Reshaping a nanobody against a DUF4325 protein

A methionine on a helix stands out in this site on the DUF4325 domain-containing protein from Pedobacter kyungheensis, with several side chains of the starting nanobody gathered around it. All structures and binding changes described here came from computation, and none was checked by measurement.

Target sequence: MDMRFTITVSLQGPGEKKTTYGRFCIGDDKNIAMEIFSRLSGKPENDSGFALIMEFFEEVMGLPVPCGRLYCALGELKENIAFISKEIFRIANLENKDIAPLS

Starting nanobody: QVQLVESGGGLVQVGGSLRLSCVVSGSDFATKLVGWYRQAPGKRREMVADILYPSFTDYAGSVKGRFTISRDNAKKTSYLQMNNVKPEDTGVYYCRLLGIKEYWGQGTQVTVSS

A model of the two together, with the target as the first chain:
Amino acid sequence: MDMRFTITVSLQGPGEKKTTYGRFCIGDDKNIAMEIFSRLSGKPENDSGFALIMEFFEEVMGLPVPCGRLYCALGELKENIAFISKEIFRIANLENKDIAPLS
Amino acid sequence: QVQLVESGGGLVQVGGSLRLSCVVSGSDFATKLVGWYRQAPGKRREMVADILYPSFTDYAGSVKGRFTISRDNAKKTSYLQMNNVKPEDTGVYYCRLLGIKEYWGQGTQVTVSS
């Protein structure tokens, strides 16, 4: 419930419809969250007709505020997801907290 | 070959202002985290301010309201505006660029005199 920072994975197709396929809750430490997002691979600009998008959000007063965006190739997305997953596990071990799936 | 060059350090009187610059070459800049850190003699290097993307920033509590970090991606440059400086702001200020790899500048000395 204390998930102040999140990273989403989405596909943006023609007509600017965006479908979110994944969401990573990366805790409430702003500096750690900024460092995680900074280490992801991707481009700041979209140069194709569709895009795999990773977005960084901060929850402010109950509302998600977008803080950063990367346009990713499929291989970059794969590596980014692997990295985020490892970082979430590392953070949970340092904080001695369980990482539980939301399902 | 990535280089980070800080400039703008020097002597400044208590309550005064100083603007530091960090120019980055040899690397992509726009998607990377830029940080300013400082180290006083005999103390650990500490975070002062971070900026990710043009508008997402974080500050050490001791500098909030007095320092402002900014970036100009076209010039691959970050700025640290230091206002109302205090003696405890004295130290060597380092620029940090963080992406997949981490890079540091050589530092610029800031000395606050009464």

Positions are numbered sequentially along each chain, with no antibody scheme. That methionine, the target's M34, was contacted by the binder's L33 in CDR1 and by its L52 and F56 in CDR2. The target has an F56 too, on a strand. Each variant made a single change to the incumbent, the best design up to that point.

Variant 1. I100S changed a CDR3 isoleucine that only grazed the target's S38, R39 and S41. The complex was predicted to be about as stable as before. Serine still brushed S38 and R39, suggesting that the isoleucine's hydrophobic bulk had contributed little. The starting design remained the incumbent.

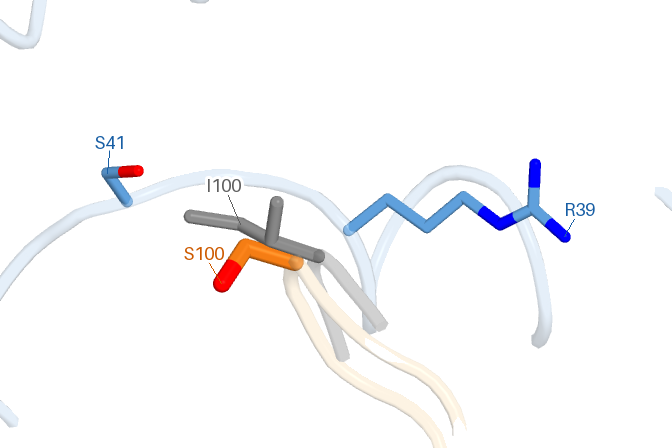
I100S near the target's R39 and S41, with the old side chain in gray, the new one in orange and target residues in blue. Only one of the repeated predictions is pictured each time, with dashes for its possible hydrogen bonds; the discussion ignores those that don't recur across predictions.

Variant 2. G99Y replaced a CDR3 glycine in faint contact with the target's S38 and R39. The model expected essentially unaltered binding. Tyrosine found no lasting contact, and although the binder's K32, L33 and L98 gained hydrogen bonds with the target's S38, these brought no net benefit. Glycine stayed.

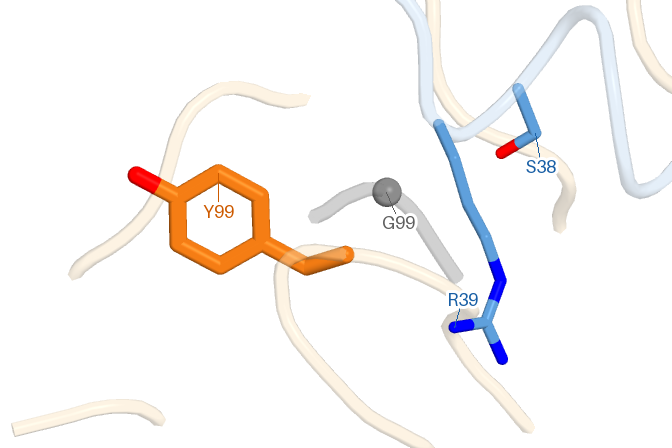
G99Y with the target's S38 and R39.

Variant 3. I51Y altered a CDR2 residue that hardly reached the target's M34. In a word, the prediction was worse. Tyrosine made no closer contact, and the binder's L33 lost its packing on M34. The larger ring may have disturbed the way the binder held its loops, and it was dropped.

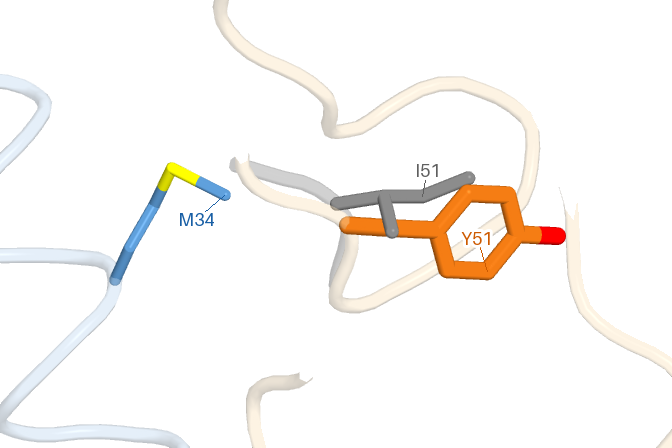
I51Y with the target's M34.

Variant 4. D58F replaced a CDR2 aspartate resting against the target's K30. Predicted recognition of the target was roughly equal to the incumbent's. Phenylalanine packed on both K30 and N31, so the extra contact may have merely offset the loss of a negative charge beside lysine. Aspartate stayed.

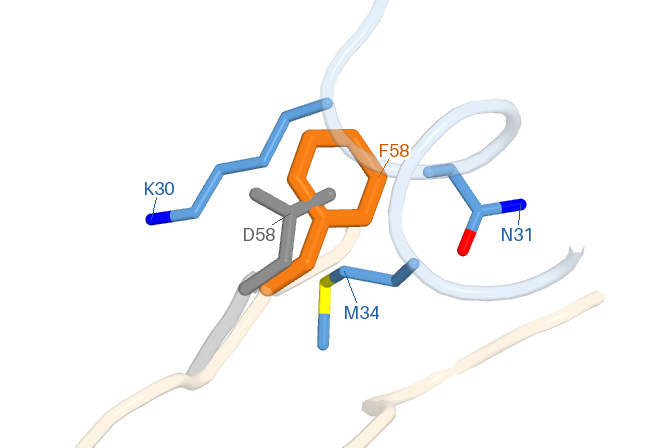
D58F with the target's K30, N31 and M34.

Variant 5. I51M returned to the CDR2 isoleucine that skimmed the target's M34. Relative to the incumbent, this was a poorer binder in the model. Methionine touched M34 just as lightly, so the contacts did not explain the loss. With tyrosine also unfavorable, I suspect that isoleucine's branched shape supported the binder's own structure. It was retained.

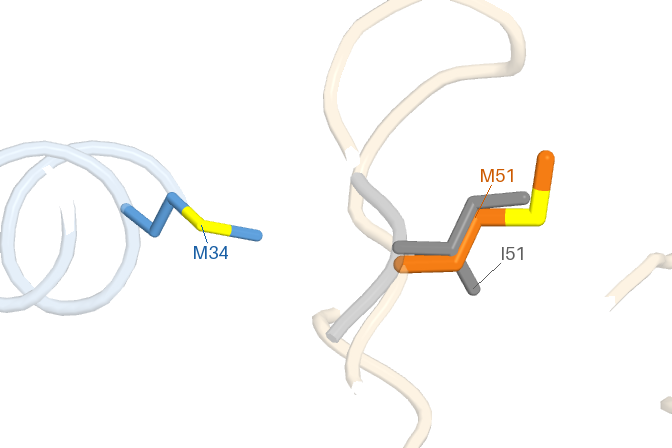
I51M with the target's M34.

Variant 6. L98D changed a CDR3 leucine lying against the target's E35 and R39. The change was predicted to hurt binding badly, and the variant could not be placed on the target with confidence. Leucine probably covered the hydrocarbon stems of those charged residues, whereas aspartate would offer little nonpolar surface and might repel E35. Leucine stayed.

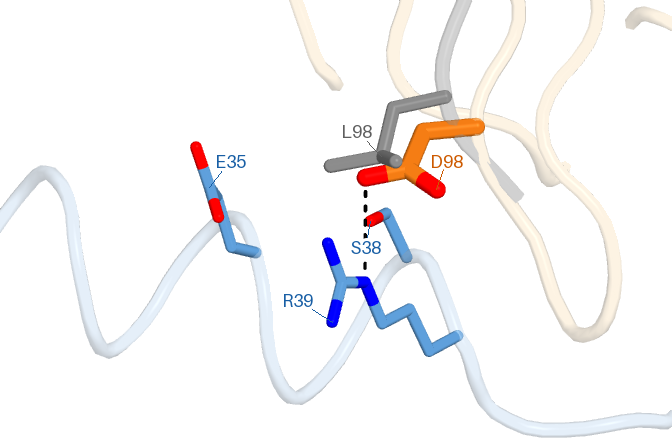
L98D with the target's E35, S38 and R39.

Variant 7. D50V replaced a CDR2 aspartate in marginal contact with the target's N31 and M34. The computed stability of the complex was about the same. Valine did pack on M34, a reasonable nonpolar pairing, but the added contact earned no advantage and the incumbent stood.

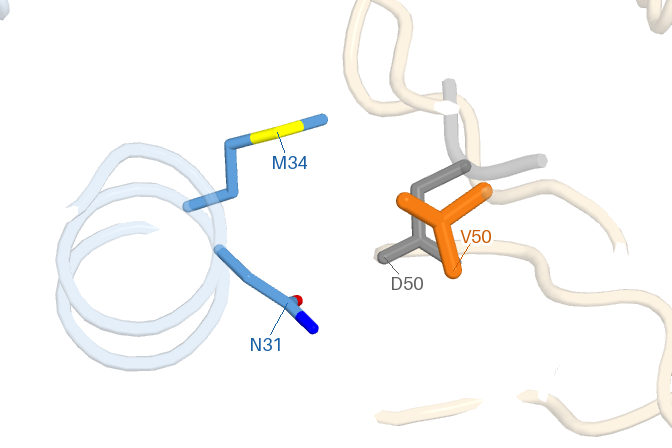
D50V with the target's N31 and M34.

Variant 8. I100R revisited the CDR3 isoleucine loosely neighboring the target's S38, R39 and S41. Given this change, the model expected improved binding. Arginine formed hydrogen bonds with the target's N80 and the backbone of R39. Its length and polar tip likely reached partners that neither isoleucine nor the short serine could use. This variant became the incumbent.

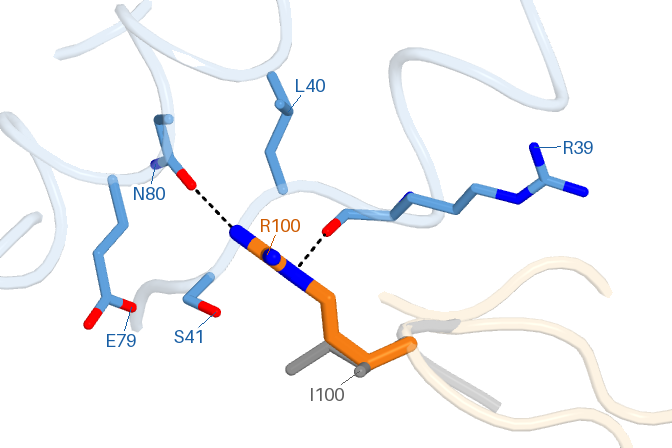
I100R with the target's R39, L40, S41, E79 and N80.

Variant 9. T31Y changed a CDR1 threonine nestled against the target's P44 and L70. Summed up briefly, the predicted result was far worse. Tyrosine touched the same residues, and the binder's L52 even gained packing on the target's F56, so the contacts gave no clear explanation. The ring may simply have been too bulky for this spot. Threonine stayed.

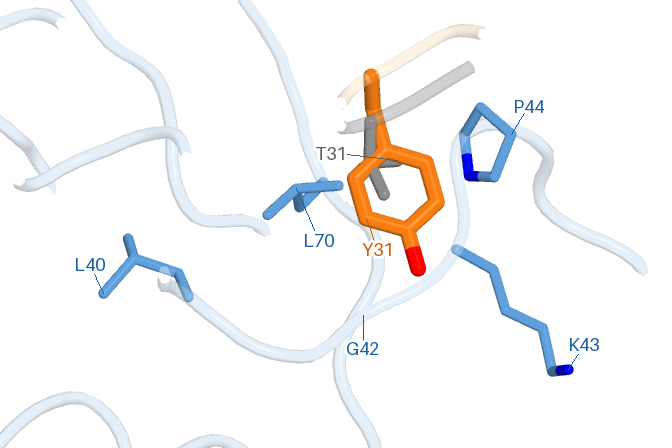
T31Y with the target's L40, G42, K43, P44 and L70.

Variant 10. R96Y replaced a CDR3 arginine that formed a salt bridge with the target's E35 while sitting near the like-charged R39. Modelled recognition was much poorer than the incumbent's, and no reliable binding arrangement emerged. Tyrosine cannot supply the positive charge, which suggests that pairing with E35 outweighed any repulsion from R39. Arginine was kept.

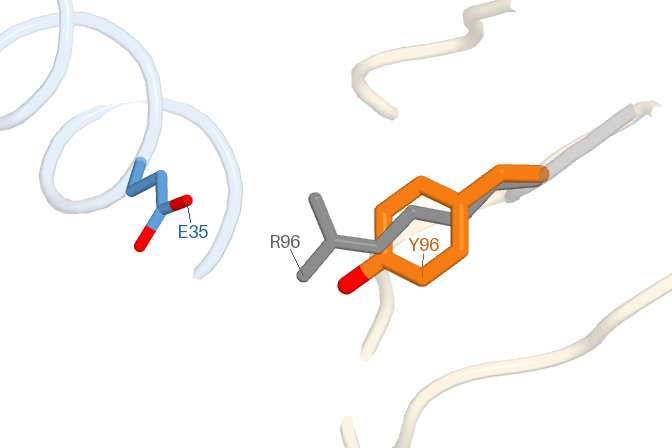
R96Y laid onto the earlier design's pose, with the target's E35.

Variant 11. L33N altered a CDR1 leucine packed against the target's M34 and E35. This made the nanobody a far poorer predicted binder than the incumbent, with its position on the target left uncertain. Asparagine is close to leucine in size but polar, and burying its amide against methionine would probably be costly. Leucine stayed.

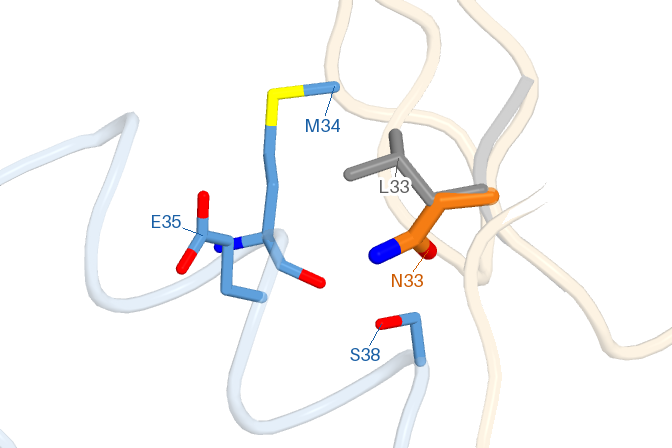
L33N laid onto the earlier design's pose, with the target's M34, E35 and S38.

Variant 12. L98M changed the CDR3 leucine that, in this incumbent, leaned on the target's E35. The change hurt binding in the prediction. Methionine packed on R39 instead. Taken with the larger loss for aspartate, this suggested that nonpolar character mattered here and that leucine's shape suited the spot best of those tried. It was retained.

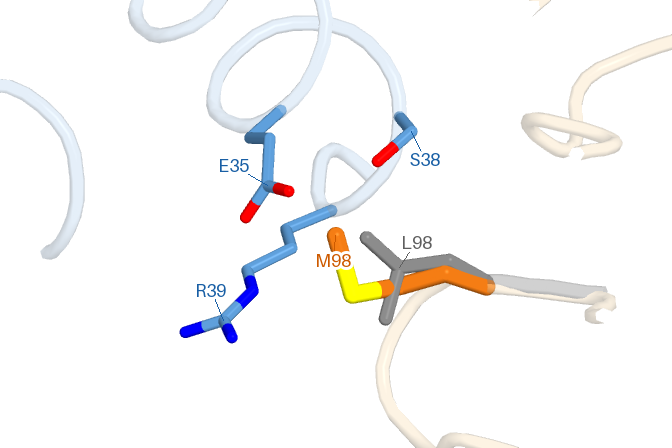
L98M with the target's E35, S38 and R39.

Variant 13. F56Y added a hydroxyl to the binder's CDR2 phenylalanine, which contacted the target's F5, K30, M34, F37 and C67. The complex was predicted to be more stable. Tyrosine packed on the target's K30, M34, F56, E58 and C67, and hydrogen bonded to E58. Nearby, the binder's L52 gained contact with the target's F56 and its D58 with M34, while its Y53 left C67. The likely advantage was a ring that still covered nonpolar surface and now had a polar partner at its tip. This became the incumbent.

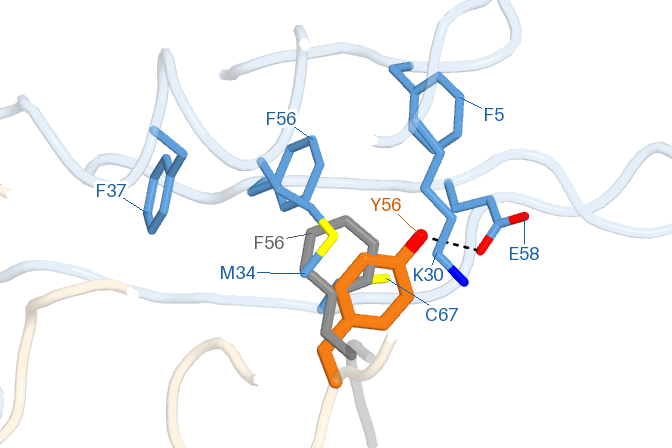
The binder's F56Y with the target's F5, K30, M34, F37, F56, E58 and C67.

Variant 14. Y53F removed the hydroxyl from a CDR2 tyrosine that by now only brushed the target's E45, C67 and G68. The model expected better binding. Phenylalanine packed on the target's F37, F56, C67 and G68, while the binder's L52 gave up its contact with that F56. Without a hydroxyl needing water or a partner, the ring could presumably settle into this nonpolar patch. The change joined I100R and F56Y in the incumbent.

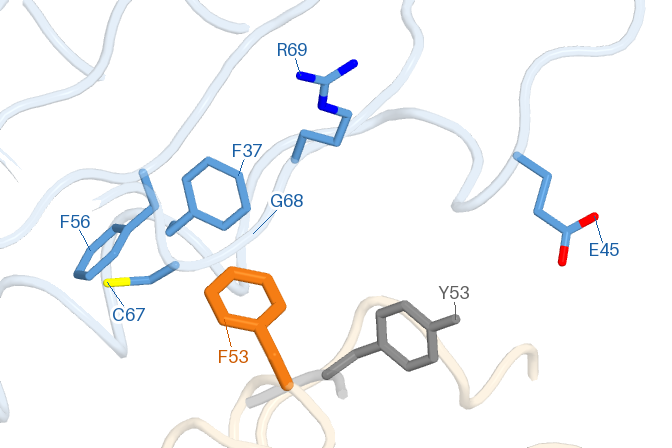
Y53F with the target's F37, E45, F56, C67, G68 and R69.

Variant 15. Y56N replaced the CDR2 tyrosine that lay against the target's K30, M34, F56, E58 and C67 and hydrogen bonded to E58. My one-word summary of the prediction would be worse. Asparagine kept contact with the target's M34, F56 and C67 but lost K30 and E58. The binder's L52 regained the target's F56, and its T31 lost K43. A polar group apparently needed the ring's reach and surface to pay off here, so tyrosine stayed.

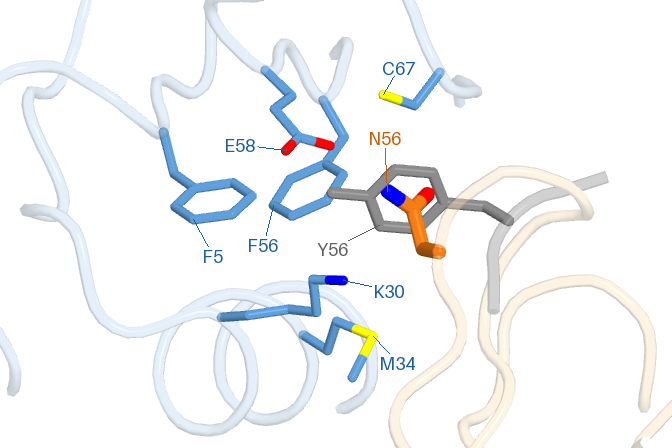
Y56N with the target's F5, K30, M34, F56, E58 and C67.

Variant 16. L52V shortened a CDR2 leucine seated on the target's M34, F37 and S38. Predicted recognition fell below the incumbent's. Valine lost S38, and the binder's neighboring F53 traded the target's F37, F56 and C67 for P44. New contact between the binder's L33 and the target's S38, and a salt bridge from its D58 to K30, did not compensate. Leucine's length probably helped position the adjacent ring, and it was kept.

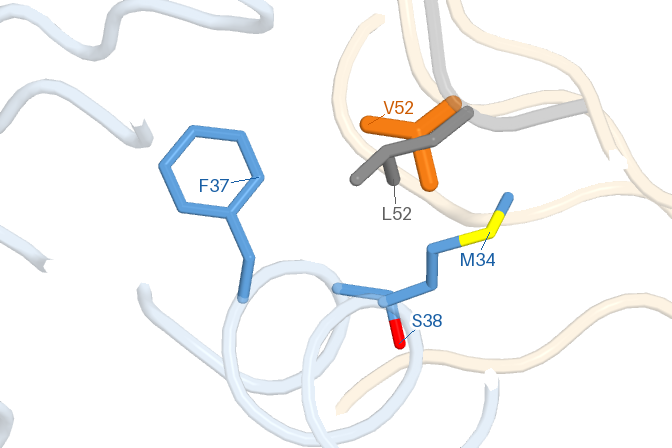
L52V with the target's M34, F37 and S38.

The best design overall was variant 14, carrying I100R+F56Y+Y53F. It was predicted to bind far better than the start, with a confidently modelled interface. In this complex R100 hydrogen bonded to the target's S41 and formed a salt bridge with E79, so its exact partners had shifted since it was introduced.

Final nanobody: QVQLVESGGGLVQVGGSLRLSCVVSGSDFATKLVGWYRQAPGKRREMVADILFPSYTDYAGSVKGRFTISRDNAKKTSYLQMNNVKPEDTGVYYCRLLGRKEYWGQGTQVTVSS

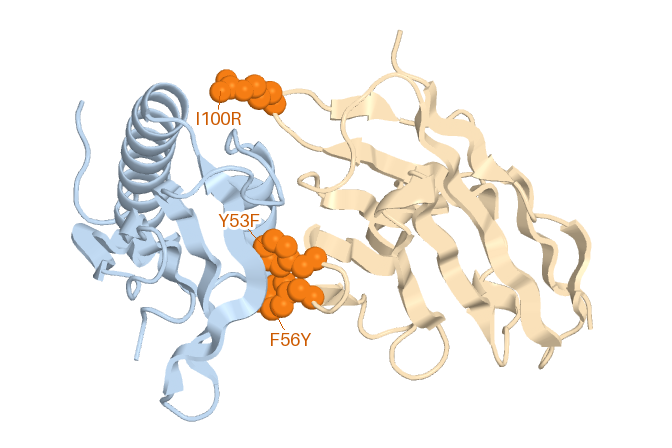
The whole final complex, with the target in pale blue, the binder in pale orange and side chains that differ from the start as orange spheres.

For this target, the predictions favored nonpolar cover over M34, F37 and the neighboring strands, supplied by the binder's L33, L52 and F53. They favored tyrosine at binder position 56, where the hydroxyl could meet the target's E58. Along the helix they preferred R96 paired with the target's E35 and L98 lying against E35 and R39, with a long, positive side chain at binder position 100 reaching toward S41 and E79.

The predictions also favored keeping the binder's small T31 and branched I51, while the changes tried at 50, 58 and 99 made little difference. They argued against polar replacements for L33 or L98, losing the charge at 96, a bulky ring at 31, and shorter side chains at 52 or 56.